# Designing a minibinder against a DUF4145 domain-containing protein

The surface this binder covers is mostly helical, with acidic and basic patches, exposed nonpolar side chains and several bordering loops. It belongs to a DUF4145 domain-containing protein from Gammaproteobacteria.

The target sequence: MITHDTYSSTMFRFNDGNREKSVLALLVDSITCPRPTCREYAIKARLHTYDSSKDSLGKELGRWQLRPNSSAKVFPDYIPKPIREDYEEACLIRDLSPKAAATLARRCLQGIIRDFWGISKARLVDEINDLKGVIDQATWEAIDAVRSIGNIGAHMERDINLVIEVEPEEAQLLIGLIEVLLKDWYIARHERQAHLQQIVALAKSKKPAAT

The starting binder, a 94-residue minibinder: SEALLEYAERLMMRDLREDASEEDKKKVKKLKKELKKASREWYNGKISLEEAYKRFGEIYDKAEEKFKDEIEDAITIIANLLQEVAKEMEAANQ

The two are predicted to dock like this:
């Protein structure tokens, strides 16, 4: 079926009694995967100023993805819930507070190192150092870089203005690292173990009776 | 605004250490409850945001060394979200 239109769009306009002092236009677009076995959908919104005299869009004021409901990916439940929750909350709060999102990502990272590798030390830096030479160098360097971001609690008693700014893009880099580790460590380990177990089960089903 | 404060408190109170001793879990939870109390005193107008942050620093300083990273993360979460709560309260005052 080729006539399935997988794209829909609409525009909602509202009057200039707002802070921007302009007619505003909200555009909503939907896209559906045409593949019958997929059918996933995405919904995006854009907000523009609107020039009524030219019947045209003006300056873009923002854009958002409404579905999937966040940039957060869905991860399997064999990944511990505290890890999945910190990841999901970091994604949800990234734009509201990039500093808090970076801290959640760092807390998520520490949970991953402790749970996946069985390393538990008092300080994250020591846990990360134990991974040196165990994992590939590029991954280790990225993990080591994360530990320095979002660490502000020890300085707050002195001056609230010393809080280091974190941009949303910087928080997203840390979130992206978490996604890589969940995929390459947890999911990869689970799939490998499942496959190896199938091979062992097959061999057992074909073993002759004890001689 | 109170909803955002409750959200911030929930994030801060979450404990990721499932393998910690019950004694250590109690010690950390007590420190996090002190952070929550200071946040609520600020929200209720009993102390300024600066005084709340001073209280957070005092709680950090008294924490045992093995808990300082966890307490620092909790402080970072609550302190940054209190700034967002304050912005909501200012907006509501018009």
């Amino acid at each position: 079926m080729i006539t399935h239109d997988t794209y829909s769009s609409t525009m909602f306009r509202f009057n200039d009694g707002n802070r921007e002092k302009s007619v505003l236009a909200l555009l909503v677009d939907s896209i559906t995967c045409p593949r019958p076995t997929c059918r996933e959908y995405a919904i995006k919104a854009r907000l523009h100023t609107y020039d009524s005299s030219k019947d045209s869009l003006g300056k873009e004021l923002g854009r958002w993805q409404l579905r999937p409901n966040s940039s957060a990916k869905v991860f399997p439940d064999y990944i511990p819930k505290p890890i999945r929750e910190d990841y999901e909350e970091a994604c949800l709060i990234r734009d509201l507070s990039p500093k808090a999102a970076a801290t959640l990502a760092r807390r998520c990272l520490q949970g991953i190192i402790r749970d996946f590798w069985g390393i538990s030390k008092a300080r994250l830096v020591d846990e990360i150092n134990d991974l040196k030479g165990v994992i590939d160098q590029a991954t280790w360097e990225a993990i080591d870089a994360v530990r320095s971001i979002g660490n502000i609690g020890a300085h707050m008693e002195r001056d609230i203005n010393l809080v280091i700014e974190v941009e949303p893009e910087e928080a997203q880099l840390l979130i992206g690292l978490i996604e890589v580790l969940l995929k390459d460590w947890y999911i990869a380990r689970h799939e490998r173990q499942a496959h190896l177990q199938q091979i062992v089960a097959l061999a057992k089903s074909k073993k002759p009776a004890a001689t | 605004s109170e909803a955002l404060l409750e959200y911030a408190e929930r994030l801060m109170m979450r404990d990721l250490r499932e393998d910690a001793s019950e004694e250590d879990k109690k010690k950390v939870k007590k420190l996090k409850k002190e952070l929550k109390k200071a946040s609520r005193e600020w929200y209720n107008g009993k102390i300024s945001l600066e005084e709340a942050y001073k209280r957070f620093g005092e709680i950090y300083d008294k924490a045992e060394e093995k808990f300082k990273d966890e307490i620092e993360d909790a402080i970072t979460i609550i302190a940054n979200l209190l700034q967002e709560v304050a912005k909501e309260m200012e907006a509501a005052n018009q």

All structures and effects here come from comparing computed models, and none is measured. Each step mutates the current lead, initially the starting binder, and is compared with it.

## The first helix and its loop

Is it true that R14W with R17F weakens binding? Yes, the prediction is far worse. In the binder's first loop, Arg14 forms salt bridges with target Glu85 and Asp86, while Arg17 lies against target Arg114. The variant has no reliable placement. Losing the salt bridges is a plausible cause, but the two mutations cannot be separated.

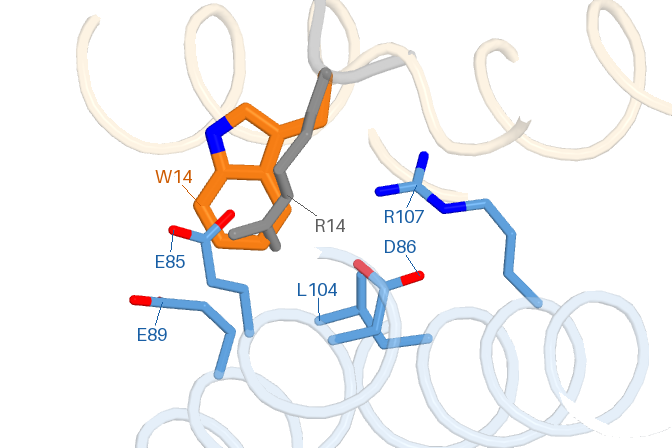
R14W near target Glu85, Asp86 and Arg107, with the old side chain gray, the new one orange and target residues blue. These views use one predicted model apiece and draw its polar contacts as dashes; only those that persist from model to model count as bonds in the text.

Does the L11E, Y60L variant bind less well than the current lead? Yes, far less well in the model, which cannot place it with confidence. Binder Leu11, in helix 1, rests against target Glu89, and binder Tyr60, in helix 3, against target Ala154. Putting one carboxylate beside another may be costly, as may shrinking the tyrosine.

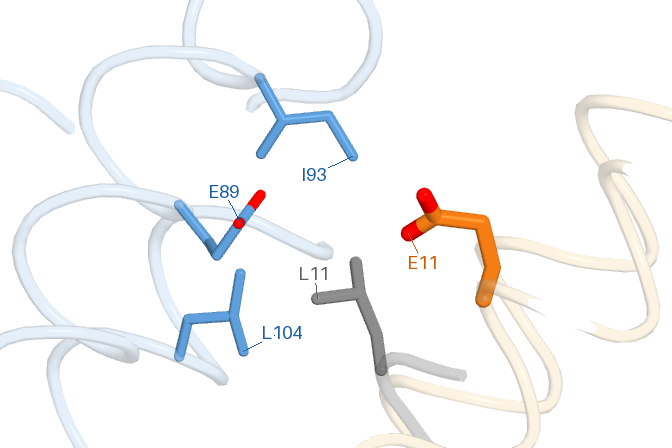
L11E overlaid on the earlier pose, near target Glu89, Ile93 and Leu104.

## The third helix and the rim

Is the Y53L variant a poorer binder? Yes, it is predicted to be poorer. Binder Tyr53, in helix 3, covers target Met156 and Ile160. Leucine is also hydrophobic but shorter, and might cover them less well in this design, though the pose is too uncertain to tell.

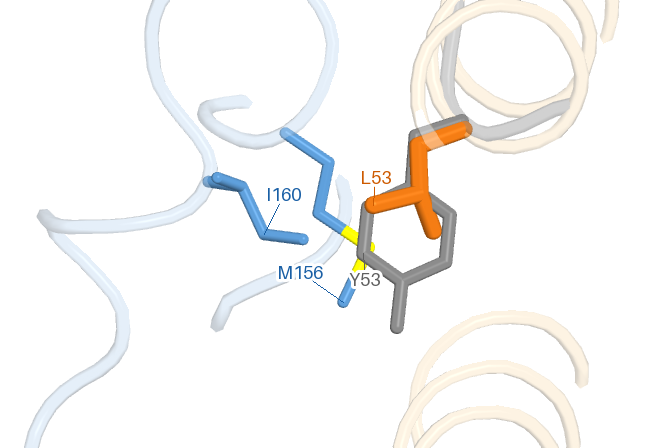
Y53L overlaid on the earlier pose, beside target Met156 and Ile160.

Do L4R, K66M and D69E together tighten or loosen the modelled complex? They loosen it. Binder Leu4, in helix 1, grazes target Leu96. In binder helix 4, Lys66 grazes target Ala122, while Asp69 lies against target Arg123 and hydrogen-bonds to the backbone of target Leu124. A longer glutamate could spoil that geometry, but no dependable pose emerges and no mutation can be singled out.

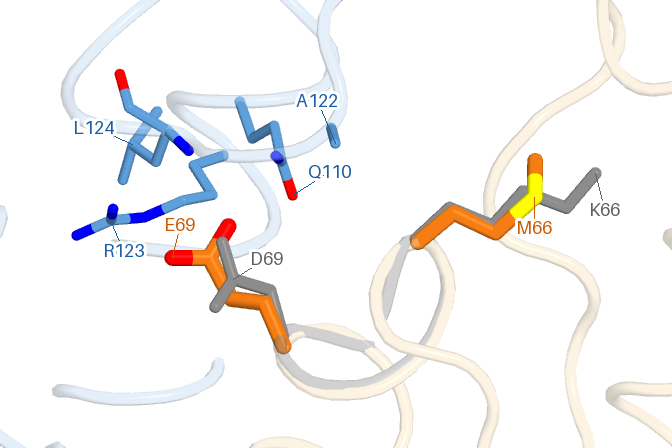
D69E and K66M overlaid on the earlier pose, near target Ala122, Arg123 and Leu124.

Is A38V with D61N bad news for binding? No, the prediction is about neutral, and the current lead stays. Binder position 38, in helix 2, makes no lasting target contact either way. In binder helix 3, Asn61 removes a like-charge pairing with target Glu157 and only brushes that residue, which suggests the repulsion costs little.

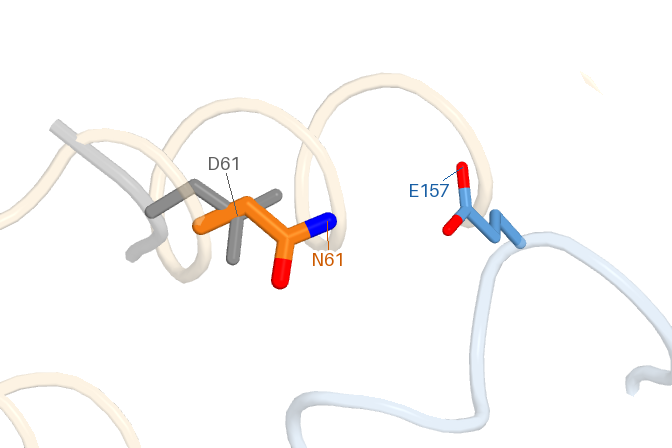
D61N beside target Glu157.

Is M12W likely to make the binder stickier? No, it is predicted to be less sticky. Binder Met12, in helix 1, only skims target Arg107. The bulky indole may not fit there, but without a trustworthy pose that remains a guess.

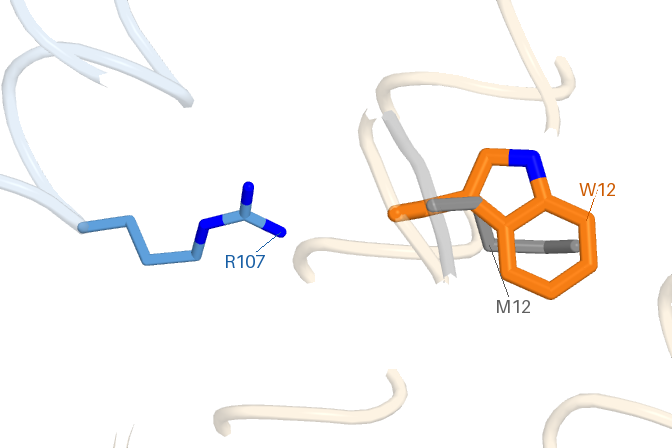
M12W overlaid on the earlier pose, near target Arg107.

Is it fair to suspect that R17K, Y53L and D61K together weaken binding? No, predicted binding is comparable, and the current lead stays. In the binder's loop, Lys17 sits against target Arg114 as the arginine did, still positive beside positive. In binder helix 3, Leu53 hardly reaches target Ile160, while Lys61 brings an opposite charge against target Glu157. Binder Tyr60 and Glu72 now touch target Met156, perhaps offsetting what Y53L costs alone.

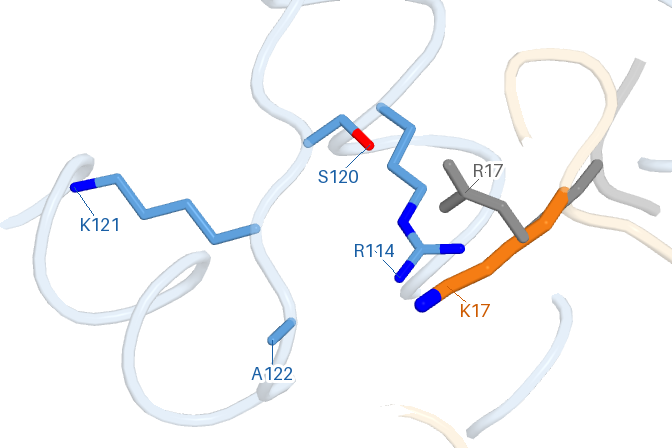
R17K near target Arg114, Ser120 and Lys121.

## The first and fourth helices

Does the L4K variant bind less well? Yes, less well according to the model, which finds no convincing placement. Binder Leu4 has only a glancing contact with target Leu96, too little to explain the loss. A charge here may suit the nonpolar neighbor poorly or disturb the binder's own packing.

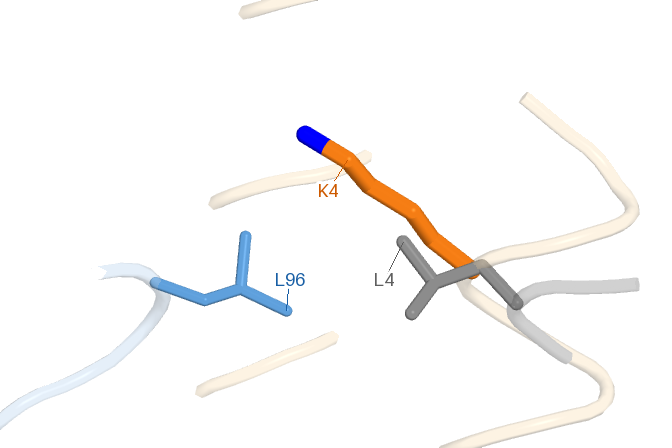
L4K near target Leu96.

Is the L11R, A79I variant a poorer binder? Yes, a far poorer one by prediction, with no settled pose. Arginine at binder position 11 might pair with target Glu89, but it also approaches target Arg107 and replaces a nonpolar side chain. Binder Ala79, in helix 4, scarcely meets target Met156, and isoleucine may crowd its surroundings. Either mutation could be responsible.

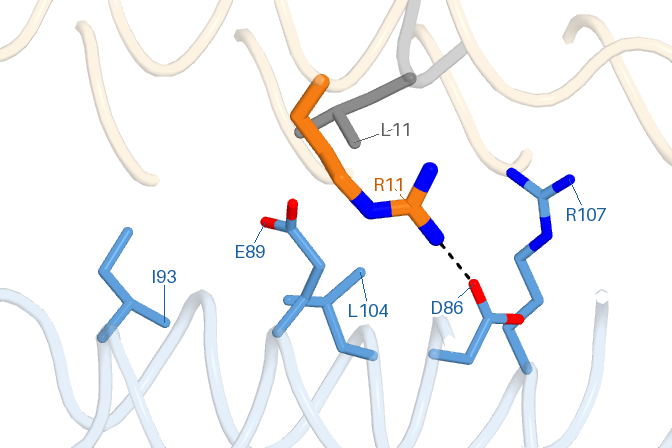
L11R near target Glu89, Leu104 and Arg107.

In the model, does N80Y tighten or loosen the complex? It tightens it, and the variant becomes the current lead. Binder Asn80, in helix 4, lies against target Lys99. Tyrosine keeps that contact and reaches target Ala100, Ile152, Met156 and Val163, so its ring appears to fill a largely nonpolar pocket that asparagine leaves open. Binder Leu81 also settles against target Ala100.

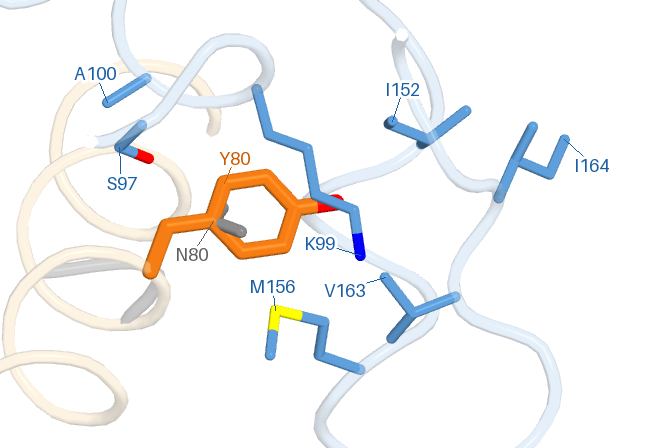
N80Y with the old binder overlaid on the new pose, among target Lys99, Ala100, Ile152, Met156 and Val163.

Is E18Q with T76S bad news for binding? No, it is good news: predicted binding rises, and both mutations carry forward. Binder position 18, in the loop, brushes target Pro82 before and after, and position 76, in helix 4, stays against target Thr103. The pair removes a charge and a methyl group, but the contacts do not explain the gain.

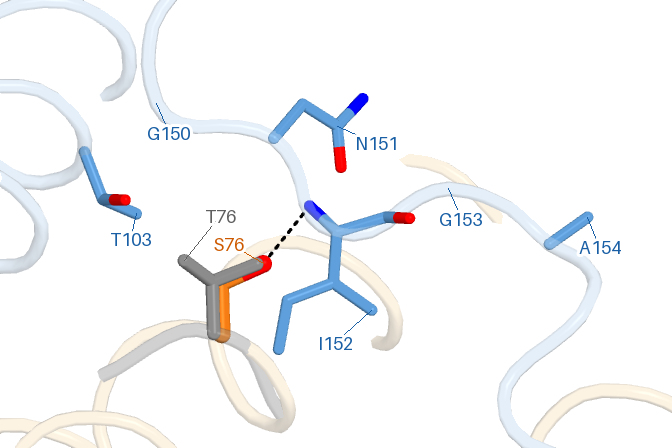
T76S near target Thr103, Ile152 and Gly153.

Are Y60M and A79P likely to make the binder stickier? No, the model has it far less sticky. In binder helix 3, Tyr60 rests on target Ala154, whereas Met60 merely grazes target Glu157. Binder Pro79 touches target Met156 as lightly as alanine does, but proline lacks a backbone NH and may distort helix 4. The lost ring and the proline are both suspects.

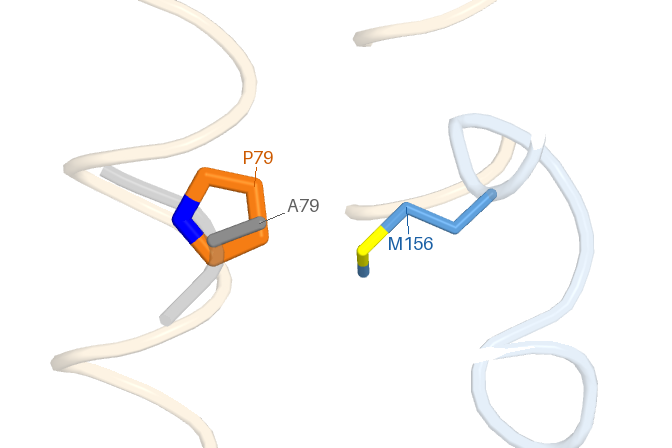
A79P with the old binder overlaid on the new pose, near target Met156.

## The loop and the helix before it

Is it true that L16P, A20P and D61N together weaken binding? No, predicted binding is stronger, and all three join the current lead. In the binder's loop, Leu16 contacts target Pro82, Asp86 and Arg107, while Pro16 keeps only Arg107. Binder positions 20, in the loop, and 61, in helix 3, have no steady target contact before or after.

Elsewhere, binder Arg17 leaves the like-charged target Arg114, Gln18 meets target Pro80, and Asp69 gains a hydrogen bond to target Gln110. The prolines may stiffen the loop in a useful shape, though neither is tested alone.

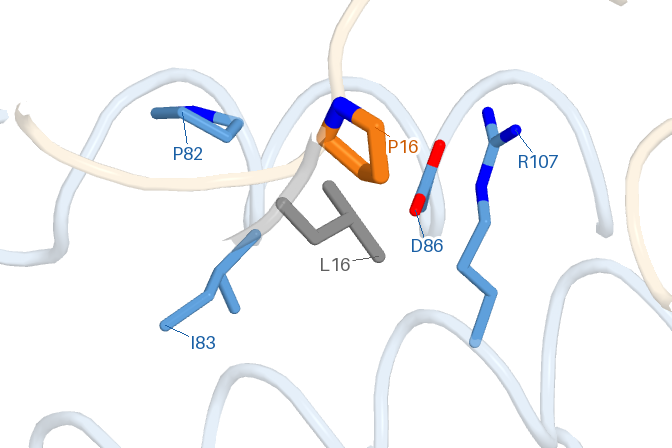
L16P near target Pro82, Asp86 and Arg107.

Does the L11W variant bind less well than the current lead? Yes, it is predicted to bind far less well. Binder Leu11 fits against target Glu89 and Leu104. Tryptophan hydrogen-bonds to target Glu89 and contacts target Thr103 and Leu104, but the pose shifts, and binder Tyr7 loses its packing against target Glu89 and Ile93. With the glutamate and arginine variants, this suggests a site that prefers a moderately sized nonpolar residue.

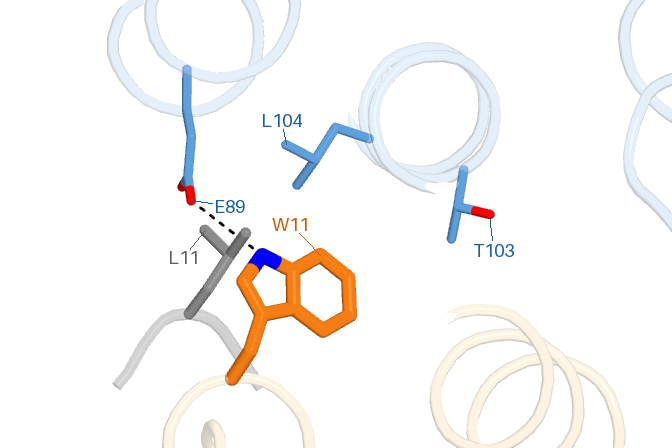
L11W among target Glu89, Thr103 and Leu104.

## The third and fourth helices

Is the Y53Q variant a poorer binder? No, the model rates it about equivalent, and it is not kept. In binder helix 3, Tyr53 now lies against target Ile160, while glutamine leans on target Met156 instead. This design apparently does not need a ring there.

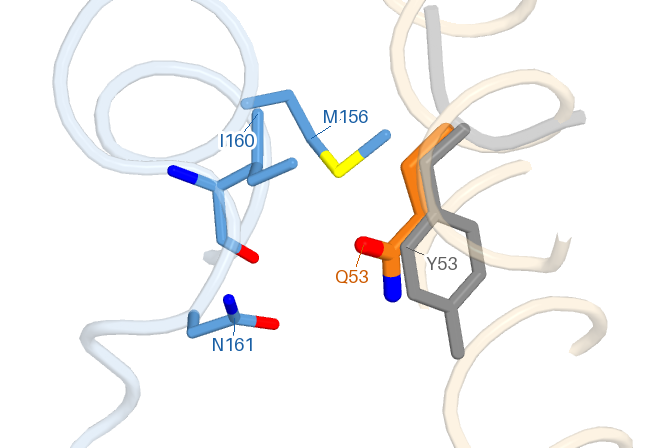
Y53Q near target Met156, Ile160 and Asn161.

Do Y53L and Q83E tighten or loosen the modelled complex? Neither: it is essentially unchanged, so the current lead stays. Binder Leu53 keeps the contact with target Ile160. In binder helix 4, Glu83 turns glutamine's hydrogen bond with target Lys99 into a salt bridge, with no net gain for the pair. The cost of Y53L in the starting binder seems to depend on context.

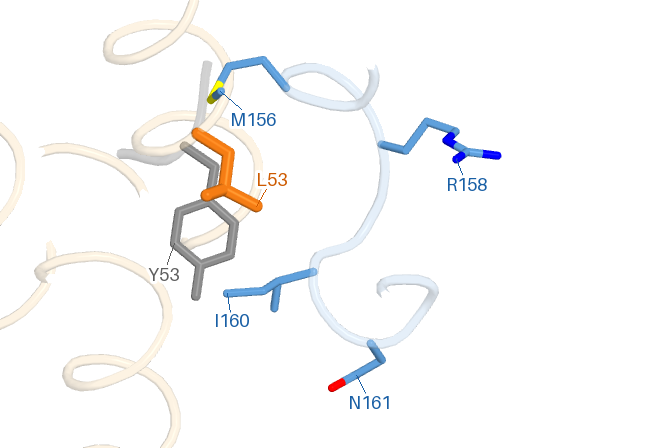
Y53L near target Met156 and Ile160.

Is Y80M bad news for binding? Yes, predicted binding suffers. Methionine at this helix 4 position still touches target Lys99, Ile152 and Val163 but misses Ala100. The hydrogen bonds from binder Asp69 to target Gln110 and binder Gln83 to target Lys99 also disappear. A broad, rigid ring seems to fill the pocket better than a flexible chain.

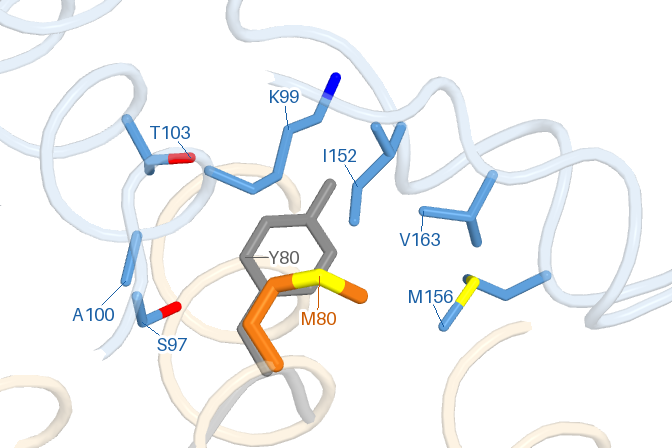
Y80M among target Lys99, Ala100, Ile152 and Val163.

Are D73Y and E84Q, both in helix 4, likely to make the binder stickier? No, predicted binding is about the same, and neither is kept. Binder Tyr73 gives up aspartate's salt bridge with target Arg106, but lies along that residue, stays against target Thr103 and Arg107, and hydrogen-bonds to target Gln110. Binder Glu72 takes up a salt bridge with target Arg106, which may compensate. Binder Gln84 contacts target Leu96 as glutamate does.

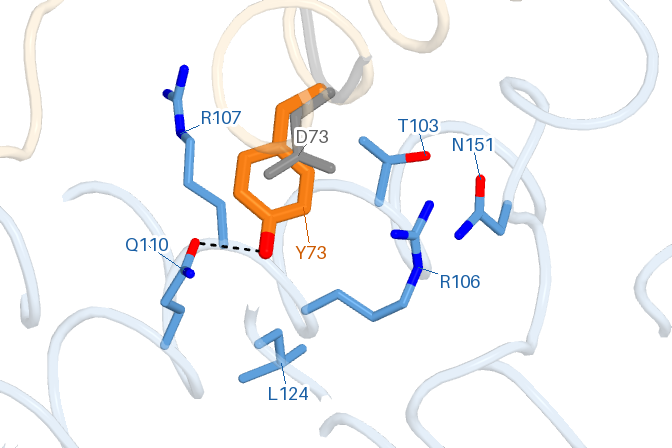
D73Y near target Thr103, Arg106, Arg107 and Gln110.

## The whole interface

The best design carries L16P, E18Q, A20P, D61N, T76S and N80Y. It has a confidently modelled interface and is predicted to bind far better than the starting binder.

Its sequence: SEALLEYAERLMMRDPRQDPSEEDKKKVKKLKKELKKASREWYNGKISLEEAYKRFGEIYNKAEEKFKDEIEDAISIIAYLLQEVAKEMEAANQ

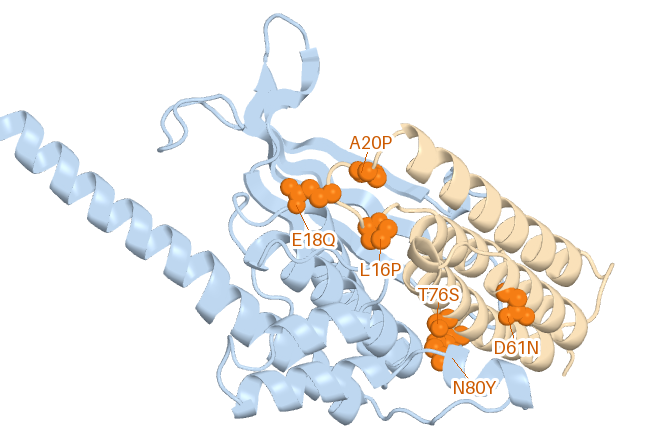
The final complex, with the target pale blue, the binder pale orange and the mutated side chains as orange spheres.

What does this target want from a binder? The predictions favor tyrosine at binder position 80, against target Lys99, Ala100, Ile152 and Val163, and leucine at position 11, against target Glu89 and Leu104. Binder Tyr7, Ile77 and Leu81 add packing, though they are never varied.

Around these, the favored models match charges: binder Arg14 faces target Glu85 and Asp86, while binder Glu65, Asp69 and Asp73 face the basic patch of target Arg106 and Arg123. They also favor prolines at binder positions 16 and 20 and the Gln18, Ser76 pair, each supported only in combination. Binder positions 53, 61, 73, 83 and 84 accept alternatives in some contexts.

The predictions argue against tryptophan at binder positions 11 and 12, lysine at 4, and methionine in place of Tyr80. With less certainty, since these mutations come in pairs, they also discourage a charge at binder position 11, replacing Arg14 or Tyr60, and isoleucine or proline at 79.